Client: The target is a DUF4102 domain-containing protein from Neisseriales, possibly just one domain: MPTKPYETQHPSGFQPSAAPYKVRYGKNLVLLVEPRGGKYWRMNYRFEGKRKTLALGVFPAVSLEEALMRRDEAQALLADGIDPMDERKTAKAARPKPMRRALRFSLSETGGLDIETPANHIRLSPAQTQALIEFLAEQGALKGDEPCR
My starting antibody Fv is: VH: DVQLQESGPSLVKPSQTLSLTCSVTGDSITSGVRSWIRKFPGNRLEYMGFVASRGRTKYNPSLKSRISITRDTSKNQYYLDLNSVTTEDTATYYCANRFGSYWGQGTLVTVSA VL: DIVLTQSPATLSVTPGNSVSLSCRASQSVDSLLHWYQQKSHESPRLLIKYAKNRASGIPSRFSGSGSGTDFTLSINSVETEDFGMYFCQQGNQSPSTFGGGTKLEIK

Predicted structure:
Amino acid sequence: MPTKPYETQHPSGFQPSAAPYKVRYGKNLVLLVEPRGGKYWRMNYRFEGKRKTLALGVFPAVSLEEALMRRDEAQALLADGIDPMDERKTAKAARPKPMRRALRFSLSETGGLDIETPANHIRLSPAQTQALIEFLAEQGALKGDEPCR
Amino acid sequence: DVQLQESGPSLVKPSQTLSLTCSVTGDSITSGVRSWIRKFPGNRLEYMGFVASRGRTKYNPSLKSRISITRDTSKNQYYLDLNSVTTEDTATYYCANRFGSYWGQGTLVTVSA
Amino acid sequence: DIVLTQSPATLSVTPGNSVSLSCRASQSVDSLLHWYQQKSHESPRLLIKYAKNRASGIPSRFSGSGSGTDFTLSINSVETEDFGMYFCQQGNQSPSTFGGGTKLEIK
């Protein structure tokens, strides 16, 4: 027999308190209510004897209905012996991205330089971009010809 | 658009290995679980097995050690090998993602002497 | 293996009427049951995932219900393009299994 029935009230009705608390909405599905007001869907599960927690999204962007479906997706993976956390990480890494290259440069419409690396996205203003260009020009770094030794 | 396309022979002799290719466009084959499913004459569907994003495979026990699912990520293709076929392996073979959101068109493979 | 029993085997209906298709599992599959449509000479098309969630692009006249062992696909006001085969699939226990199908045909 379950010890408590699952919650049926809409998630929007749960107010923050001084401490984080959890609301059970289904088998292995909780809504974590943080003191600052964030509401996060979590799934608790076991894989290879270890207890794990899978993030399923943020309310209200992820509704209760969608969170239940995401929990079921993870359960189906577990039924096949697949760790849903590992599957998520590998699938995300496999998605093509324009910025999977180590380094990418682009210019905004206003002339600001965007520098993208796997770890960072640096946005220079137009003024900062012009200052960088002037610095590189003064250092001779904008020439394509071979320098003297 | 994600598209899946089966290719391979339409006729295989008994005792041979049935080999099929699934070519995937519009998505990486490592972005999710990739499956093989077959439909026998008489509308019976059988889930044959899968290869997961990390390369782990799992097969229907009904196929025992006859089945192998492999992939080539550089070609964005995954493969079915079914060994020691009999006429009972005559079916339409589909490649699909895990829960059938995308299916190939299917390829009929007949096992006949 | 979990056996999925679909009934009826054949369902004859006049367009505009509503129908319900049954899928019964030999043991609980929780909510991990999916419904597919397959028309003649086509690949299967996912209709409903996880018992009640319509797949992208599926008309609202299709709905799914049930949990555990008893599941229903409902088609409200059947249209001529709806005729064909319907299959259920469970994903709660390996190996995944399919039902035997229900043929929906014009009366």
């Amino acid at each position: 027999m379950p010890t408590k029935p699952y919650e049926t009230q809409h998630p929007s009705g749960f107010q923050p308190s001084a401490a984080p608390y959890k609301v059970r909405y289904g088998k292995n599905l909780v809504l974590l209510v943080e003191p600052r007001g964030g509401k996060y869907w979590r799934m608790n599960y076991r894989f290879e004897g270890k207890r794990k927690t899978l993030a399923l999204g943020v309310f209200p962007a992820v509704s209760l209905e969608e969170a239940l479906m995401r929990r079921d997706e993870a359960q189906a993976l577990l039924a096949d012996g697949i760790d849903p956390m590992d599957e998520r990480k590998t699938a995300k890494a496999a998605r093509p991205k324009p910025m999977r290259r180590a380094l990418r440069f682009s210019l905004s419409e206003t002339g600001g330089l965007d520098i993208e690396t796997p770890a960072n996205h640096i946005r220079l203003s137009p003024a900062q971009t012009q200052a960088l260009i002037e610095f590189l020009a003064e250092q001779g770094a904008l020439k394509g010809d071979e320098p003297c030794r | 658009d994600v598209q899946l396309q089966e290719s391979g022979p339409s006729l295989v002799k008994p005792s041979q290995t049935l080999s099929l290719t699934c070519s995937v466009t519009g998505d990486s084959i490592t972005s999710g679980v990739r499956s093989w499913i077959r439909k026998f004459p008489g509308n019976r569907l059988e889930y044959m097995g899968f290869v997961a994003s990390r390369g782990r495979t799992k097969y229907n026990p009904s196929l025992k050690s006859r089945i192998s699912i492999t992939r080539d990520t550089s070609k964005n293709q995954y493969y079915l090998d079914l060994n020691s076929v009999t006429t009972e392996d005559t079916a339409t073979y589909y490649c699909a993602n895990r829960f059938g959101s995308y299916w190939g068109q299917g390829t009929l493979v007949t096992v006949s002497a | 293996d979990i056996v999925l029993t679909q009934s009826p085997a054949t369902l004859s209906v006049t367009p505009g009427n509503s129908v319900s298709l049954s899928c019964r599992a030999s043991q609980s599959v929780d909510s991990l049951l999916h419904w597919y449509q397959q028309k003649s000479h086509e690949s299967p098309r996912l209709l409903i995932k996880y018992a009640k969630n319509r797949a992208s692009g599926i008309p609202s006249r299709f709905s799914g219900s049930g949990s555990g062992t008893d599941f229903t696909l409902s088609i409200n006001s059947v249209e001529t393009e709806d005729f064909g085969m319907y299959f259920c699939q469970q994903g709660n226990q390996s190996p995944s299994t399919f039902g035997g199908g229900t043929k929906l045909e014009i009366k």
How does it sit?

Consultant: All structures and binding effects here are computed, not measured. H: and L: mark the antibody's heavy and light chains, each numbered sequentially; unprefixed residues are the target's.

The Fv lies along an acidic, largely helical surface. The light chain covers Met69 to Ala76, heavy CDR3 meets Ala76, Leu77 and Asp80, and heavy CDR2 spans Asp80 to Thr90. H:Asp27 and L:Asp30 form salt bridges with Arg95 and Lys27, respectively.

Client: In the model, does H:p.Arg54Asp/L:p.Asn92Ser tighten or loosen the complex?

Consultant: Neither; predicted binding holds. H:Arg54 gives up its Asp86 salt bridge and Thr90 packing, suggesting both are dispensable. L:92, in CDR3, only grazes the target either way.

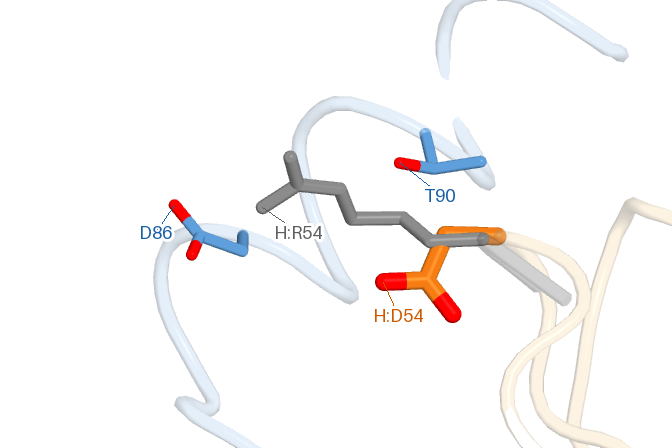
H:p.Arg54Asp near Asp86 and Thr90, with the old side chain gray, the new orange and target residues blue. Throughout, dashed lines are the polar contacts of just the one model drawn; the discussion ignores those that don't recur across predictions.

Client: What's the verdict on H:p.Phe50Asn/L:p.Ser94Tyr?

Consultant: Indifferent: no real predicted change. The smaller H:Asn50 loses most packing on Asp80 and Ile82, while L:Tyr94 settles against Asp80 and H:Val33 engages Ile82 and Glu87. Gains may offset losses.

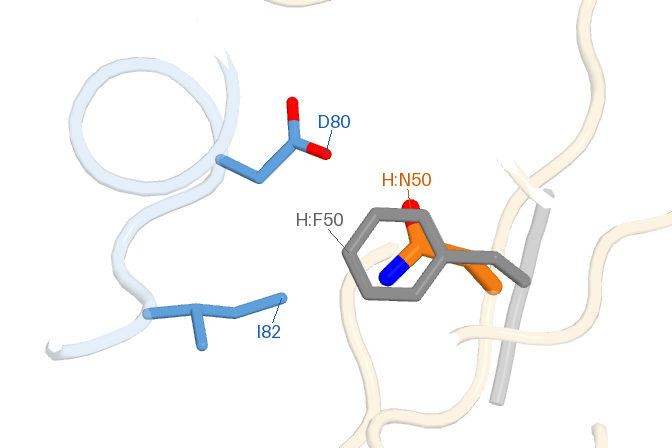
H:p.Phe50Asn beside Asp80 and Ile82.

Client: With H:p.Val33Ile/H:p.Ala52Gln, would binding get stronger?

Consultant: Yes, the model says it would. In CDR1, the longer H:Ile33 packs on Glu87, which valine only brushes. H:Gln52 keeps alanine's Ile82 contact, and H:Lys58 gains a hydrogen bond to Asp80's backbone. Better filling may explain it, though neither mutation is isolated. This becomes the running best.

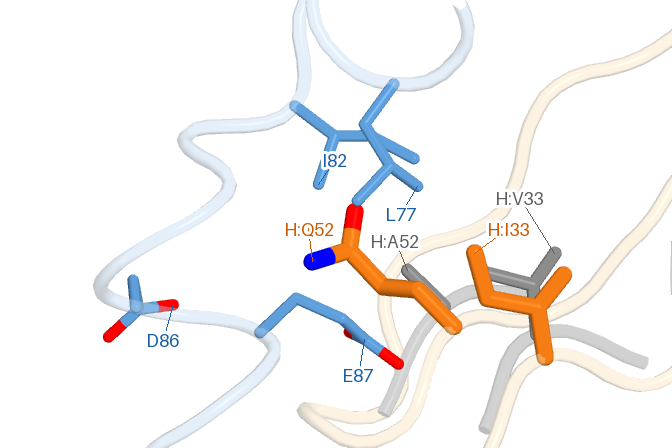
H:p.Val33Ile/H:p.Ala52Gln among Leu77, Ile82, Asp86 and Glu87.

Client: Which way does H:p.Arg98Phe move binding?

Consultant: Upward: predicted binding improves, and the mutation is carried forward. Arginine's Asp80 salt bridge and hydrogen bond to Ala76's backbone give way to a ring packed on Ala76, Leu77 and Asp80. Covering this partly nonpolar patch apparently outweighs pairing charges.

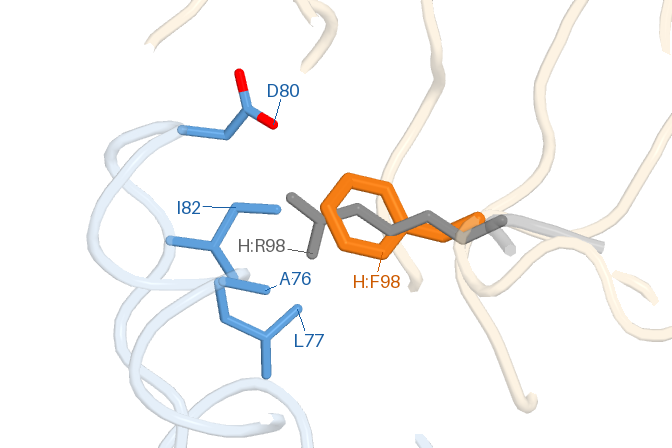
H:p.Arg98Phe with Ala76, Leu77, Asp80 and Ile82.

Client: Does H:p.Arg56Ile/L:p.Lys49Arg tighten or loosen the complex?

Consultant: It loosens the modelled complex. H:56 loses only a glancing Glu48 contact, and framework position L:49 packs on Met69 either way, so the contacts offer little explanation.

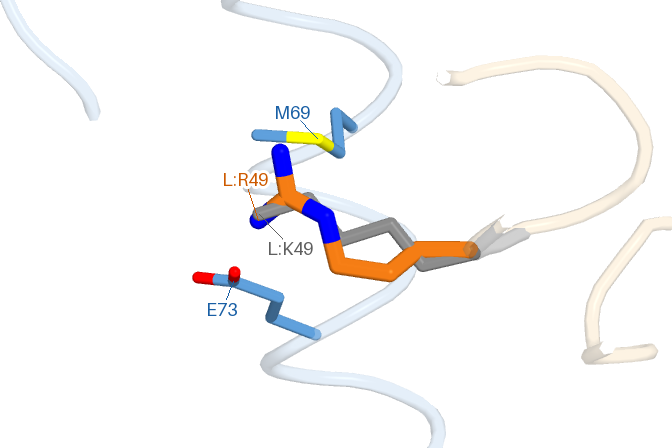
L:p.Lys49Arg near Met69 and Glu73.

Client: What's the verdict on H:p.Gly32Arg/H:p.Gln52Asp/H:p.Phe98Tyr/L:p.Gly91Arg?

Consultant: Indifferent, by prediction. H:Tyr98 adds hydrogen bonds to Asp80 and Ala76's backbone, and L:Arg91 takes over an Asp80 salt bridge from H:Lys58. But H:Arg32 approaches Arg95 and H:Asp52 approaches Glu87; like-charge repulsion may cancel the gains.

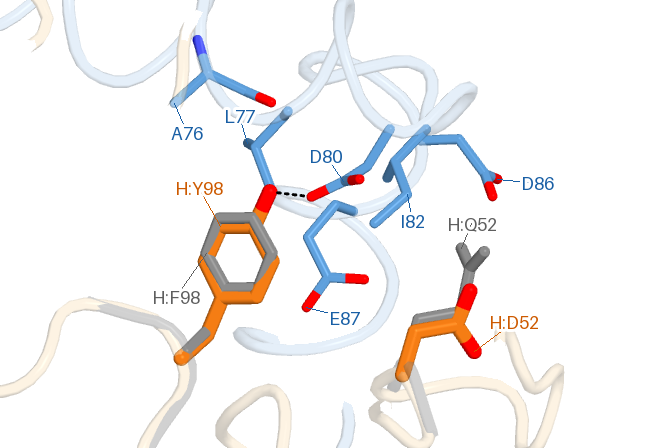
H:p.Phe98Tyr/H:p.Gln52Asp with Ala76, Leu77, Asp80, Ile82, Asp86 and Glu87.

Client: With L:p.Tyr50Arg, would binding get stronger?

Consultant: No, it is predicted to weaken sharply. This CDR2 tyrosine lies across Met69, Asp72 and Glu73. Arginine gains a Glu73 salt bridge, but L:Lys49 and L:Asn53 lose Met69, and H:Lys58 loses its Asp80 bridge. The flat ring probably seats this region better than a flexible chain.

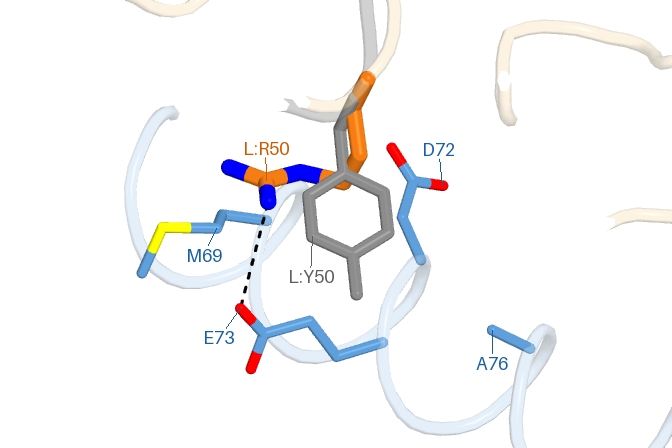
L:p.Tyr50Arg against Met69, Asp72, Glu73 and Ala76.

Client: Which way does H:p.Gly32Ser/H:p.Phe98Tyr/L:p.Tyr50Lys/L:p.Asn92Ser move binding?

Consultant: Steeply downward in the model. L:Lys50 pairs with Glu73 but leaves Met69, as does L:Asn53. H:Tyr98 again makes its hydrogen bonds, and both serines stay marginal. Given the arginine result, losing L:Tyr50 is the likeliest cause.

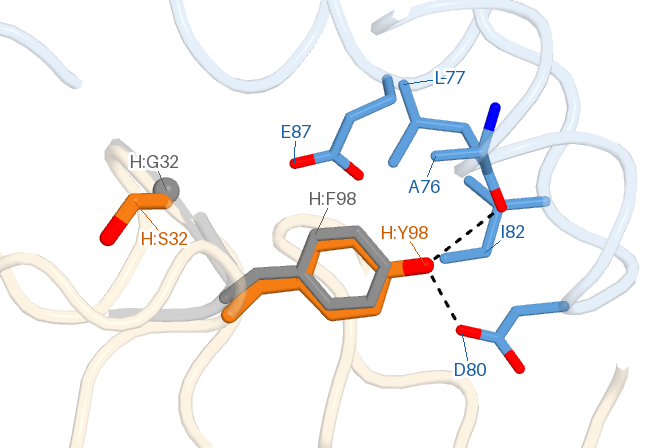
H:p.Phe98Tyr/H:p.Gly32Ser with Ala76, Leu77, Asp80, Ile82 and Glu87.

Client: Does H:p.Thr30Ser/H:p.Ser53Leu/L:p.Leu32Asp/L:p.Tyr50Gly tighten or loosen the complex?

Consultant: It greatly loosens the predicted complex, and the model cannot place the antibody reliably, so new contacts are unknown. H:Thr30 is peripheral, but the variant removes the L:Tyr50 ring, the H:Ser53 hydroxyl beside Glu87, and the leucine covering Asp72, Gln75 and Ala76. Any of these could contribute.

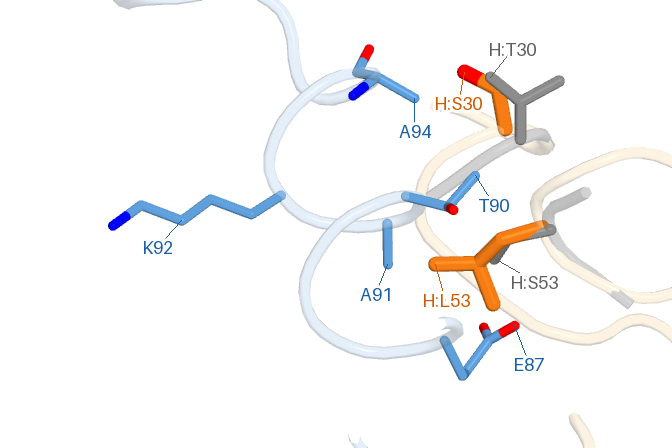
H:p.Ser53Leu/H:p.Thr30Ser overlaid on the earlier design's pose, near Glu87, Thr90, Ala91, Lys92 and Ala94.

Client: What's the verdict on H:p.Ser28Leu/H:p.Phe99Ile/L:p.Gly91Arg/L:p.Asn92Gly?

Consultant: Favorable: stronger predicted binding, and a new running best. H:Leu28 reaches Pro96, a nonpolar contact serine lacks, and L:Asp30 regains its Lys27 bridge. However, H:99 leaves Glu73 and Leu77, H:Phe98 retains only Leu77, and H:Lys58 loses its Asp80 bridge. L:Arg91 and L:Gly92 merely skim the target. The contacts only partly explain the gain, and no single mutation earns the credit.

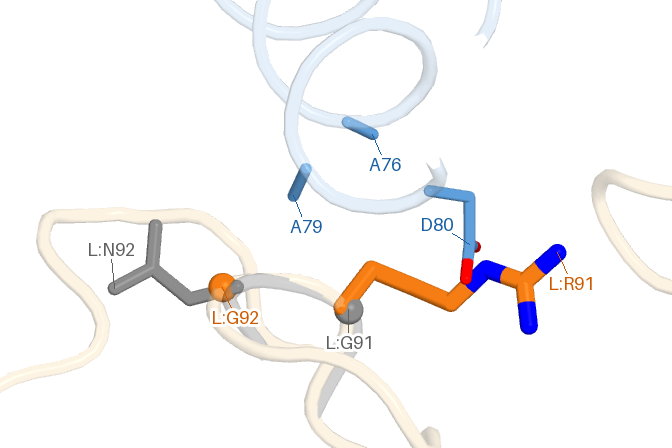
L:p.Gly91Arg/L:p.Asn92Gly near Ala76, Ala79 and Asp80.

Client: With H:p.Arg54Ser/L:p.Gln93Ser, would binding get stronger?

Consultant: No, predicted binding stays about the same. H:54 sheds its Asp86 bridge and Thr90 hydrogen bond, while L:93 still just brushes Ala79. Again the bridge seems optional, perhaps because water competes for these charges.

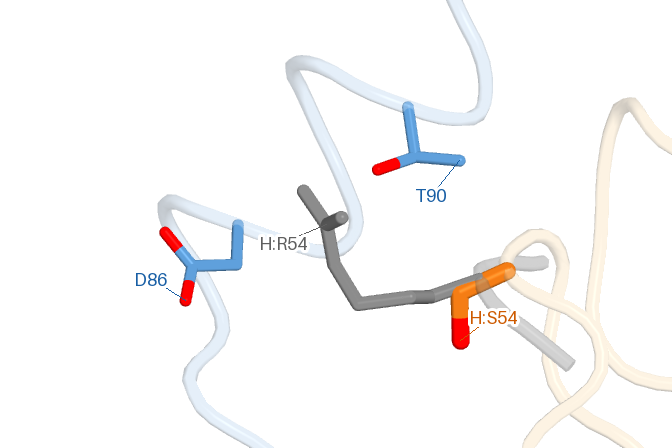
H:p.Arg54Ser near Asp86 and Thr90.

Client: Which way does H:p.Phe50Trp/L:p.Lys49Leu/L:p.Tyr50Phe/L:p.Ser94Thr move binding?

Consultant: Downward: modelled binding deteriorates. Both new rings keep the old contacts, L:Leu49 packs on Met69, and L:Thr94 still hydrogen-bonds to Asp80. But H:Gln52 trades Ile82 for Glu87, and H:Ser53 loses Ala91 and a backbone hydrogen bond to Glu87. The bulky tryptophan may displace heavy CDR2, or the missing tyrosine hydroxyl may matter.

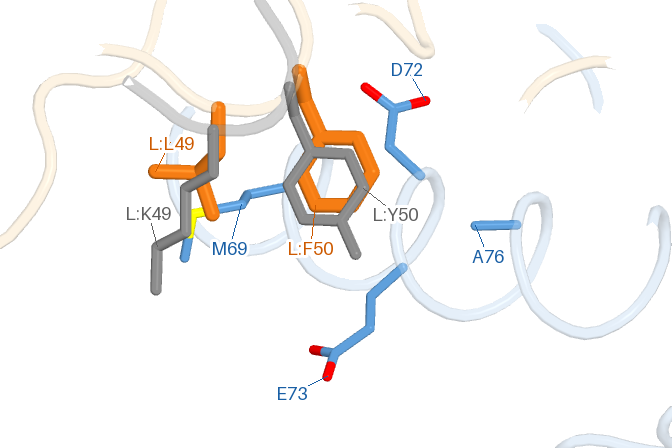
L:p.Tyr50Phe/L:p.Lys49Leu against Met69, Asp72, Glu73 and Ala76.

Client: Does H:p.Thr30Tyr/H:p.Phe50Tyr/H:p.Ser53Arg/L:p.Ser31Arg tighten or loosen the complex?

Consultant: It loosens the complex, by prediction. H:Arg53 swaps serine's Glu87 hydrogen bonds for a salt bridge, and L:Arg31 pairs with Asp72 but nears Arg71. H:Tyr50 adds a hydrogen bond to Asp80's backbone, while H:Tyr30 finds no lasting partner. Lost serine geometry or repulsion could be responsible.

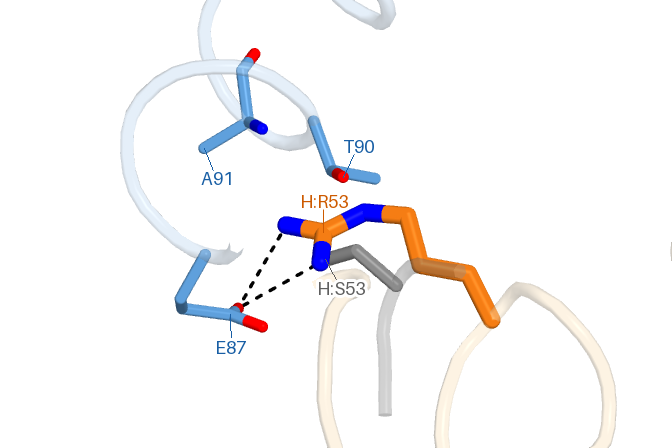
H:p.Ser53Arg beside Glu87, Thr90 and Ala91.

Client: What's the verdict on L:p.Leu32Ile?

Consultant: Indifferent: predicted binding is essentially unchanged. Isoleucine keeps Asp72 and Gln75 and adds Ala76, so either branched hydrophobe seems to suit this CDR1 position.

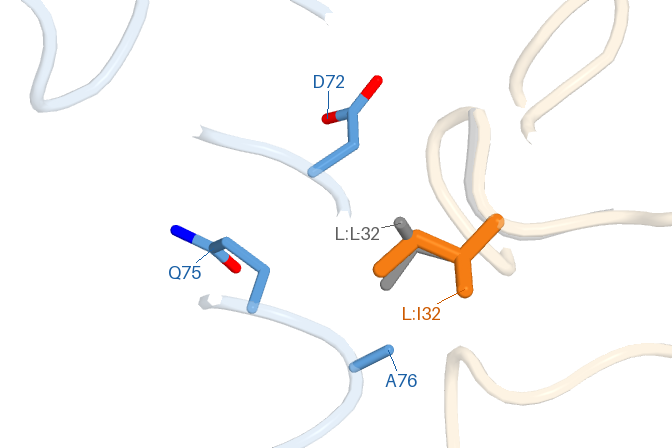
L:p.Leu32Ile against Asp72, Gln75 and Ala76.

Client: With L:p.Lys49Arg alone, would binding get stronger?

Consultant: No, it is expected to stay level, despite closer packing on Met69. That points to H:p.Arg56Ile in the earlier paired loss, although the running best has since changed.

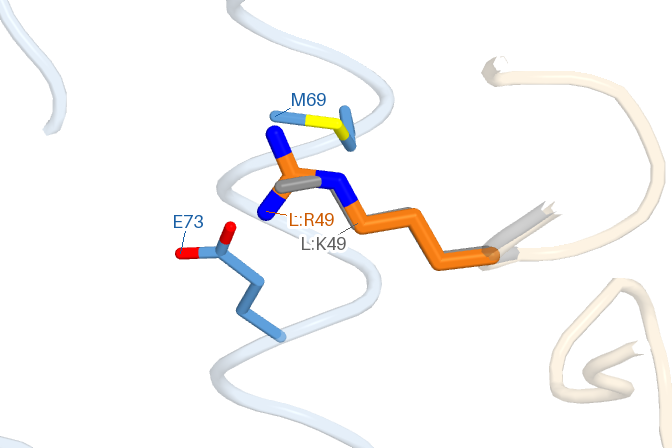
L:p.Lys49Arg beside Met69 and Glu73.

Client: Which way does L:p.Ser31Gly move binding?

Consultant: Neither way, in the model. Serine only grazes Asp72, so glycine has little to lose.

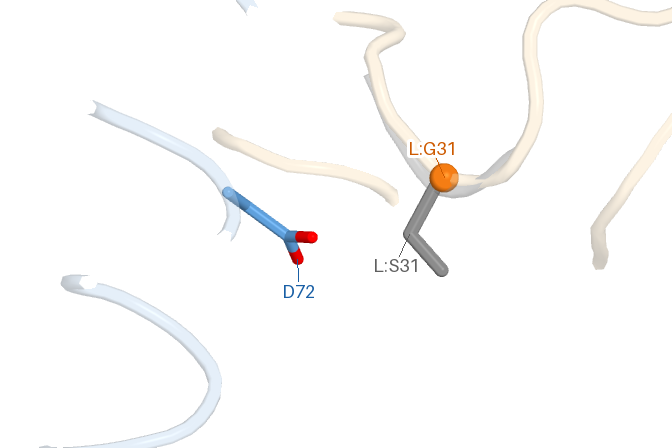
L:p.Ser31Gly near Asp72.

Client: Does H:p.Ser31Gly tighten or loosen the complex?

Consultant: Neither; modelled binding holds. Serine packs on Arg95 and hydrogen-bonds to it. Glycine bonds to Arg95 through its backbone, which apparently suffices.

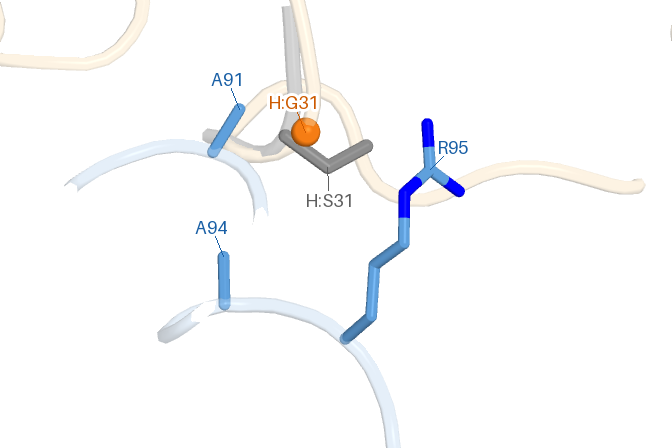
H:p.Ser31Gly near Ala91, Ala94 and Arg95.

Client: Which design comes out best?

Consultant: The one carrying H:p.Ser28Leu/H:p.Val33Ile/H:p.Ala52Gln/H:p.Arg98Phe/H:p.Phe99Ile/L:p.Gly91Arg/L:p.Asn92Gly. It is predicted to bind far better than the start, with a confidently modelled interface.

Its sequence is: VH: DVQLQESGPSLVKPSQTLSLTCSVTGDLITSGIRSWIRKFPGNRLEYMGFVQSRGRTKYNPSLKSRISITRDTSKNQYYLDLNSVTTEDTATYYCANFIGSYWGQGTLVTVSA VL: DIVLTQSPATLSVTPGNSVSLSCRASQSVDSLLHWYQQKSHESPRLLIKYAKNRASGIPSRFSGSGSGTDFTLSINSVETEDFGMYFCQQRGQSPSTFGGGTKLEIK

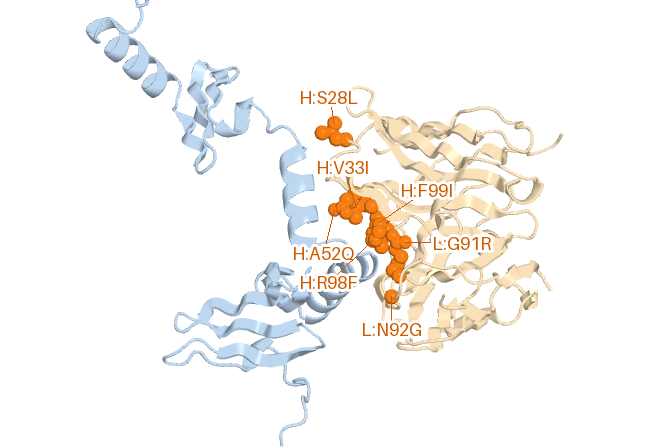
The final complex, with the target pale blue, the binder pale orange and side chains changed from the start as orange spheres.

Client: So what does this target want from a binder?

Consultant: The predictions favor close packing, even on this acidic surface. They most clearly support tyrosine at L:50 across Met69, Asp72 and Glu73, and an aromatic ring at H:98 over Leu77. Leucine or isoleucine suits L:32. H:Ile33 on Glu87, H:Gln52 on Ile82 and H:Leu28 on Pro96 belong to improved variants, though none is isolated. A small hydrogen-bonding serine at H:53 looks worth keeping, with the same caveat. H:31, H:54 and L:31 tolerate smaller residues.

The predictions discourage replacing the L:50 ring with a positive side chain and, more tentatively, adding bulk at H:53 or putting like charges near Arg71, Glu87 or Arg95. An extra salt bridge is a poor reason to give up a good fit.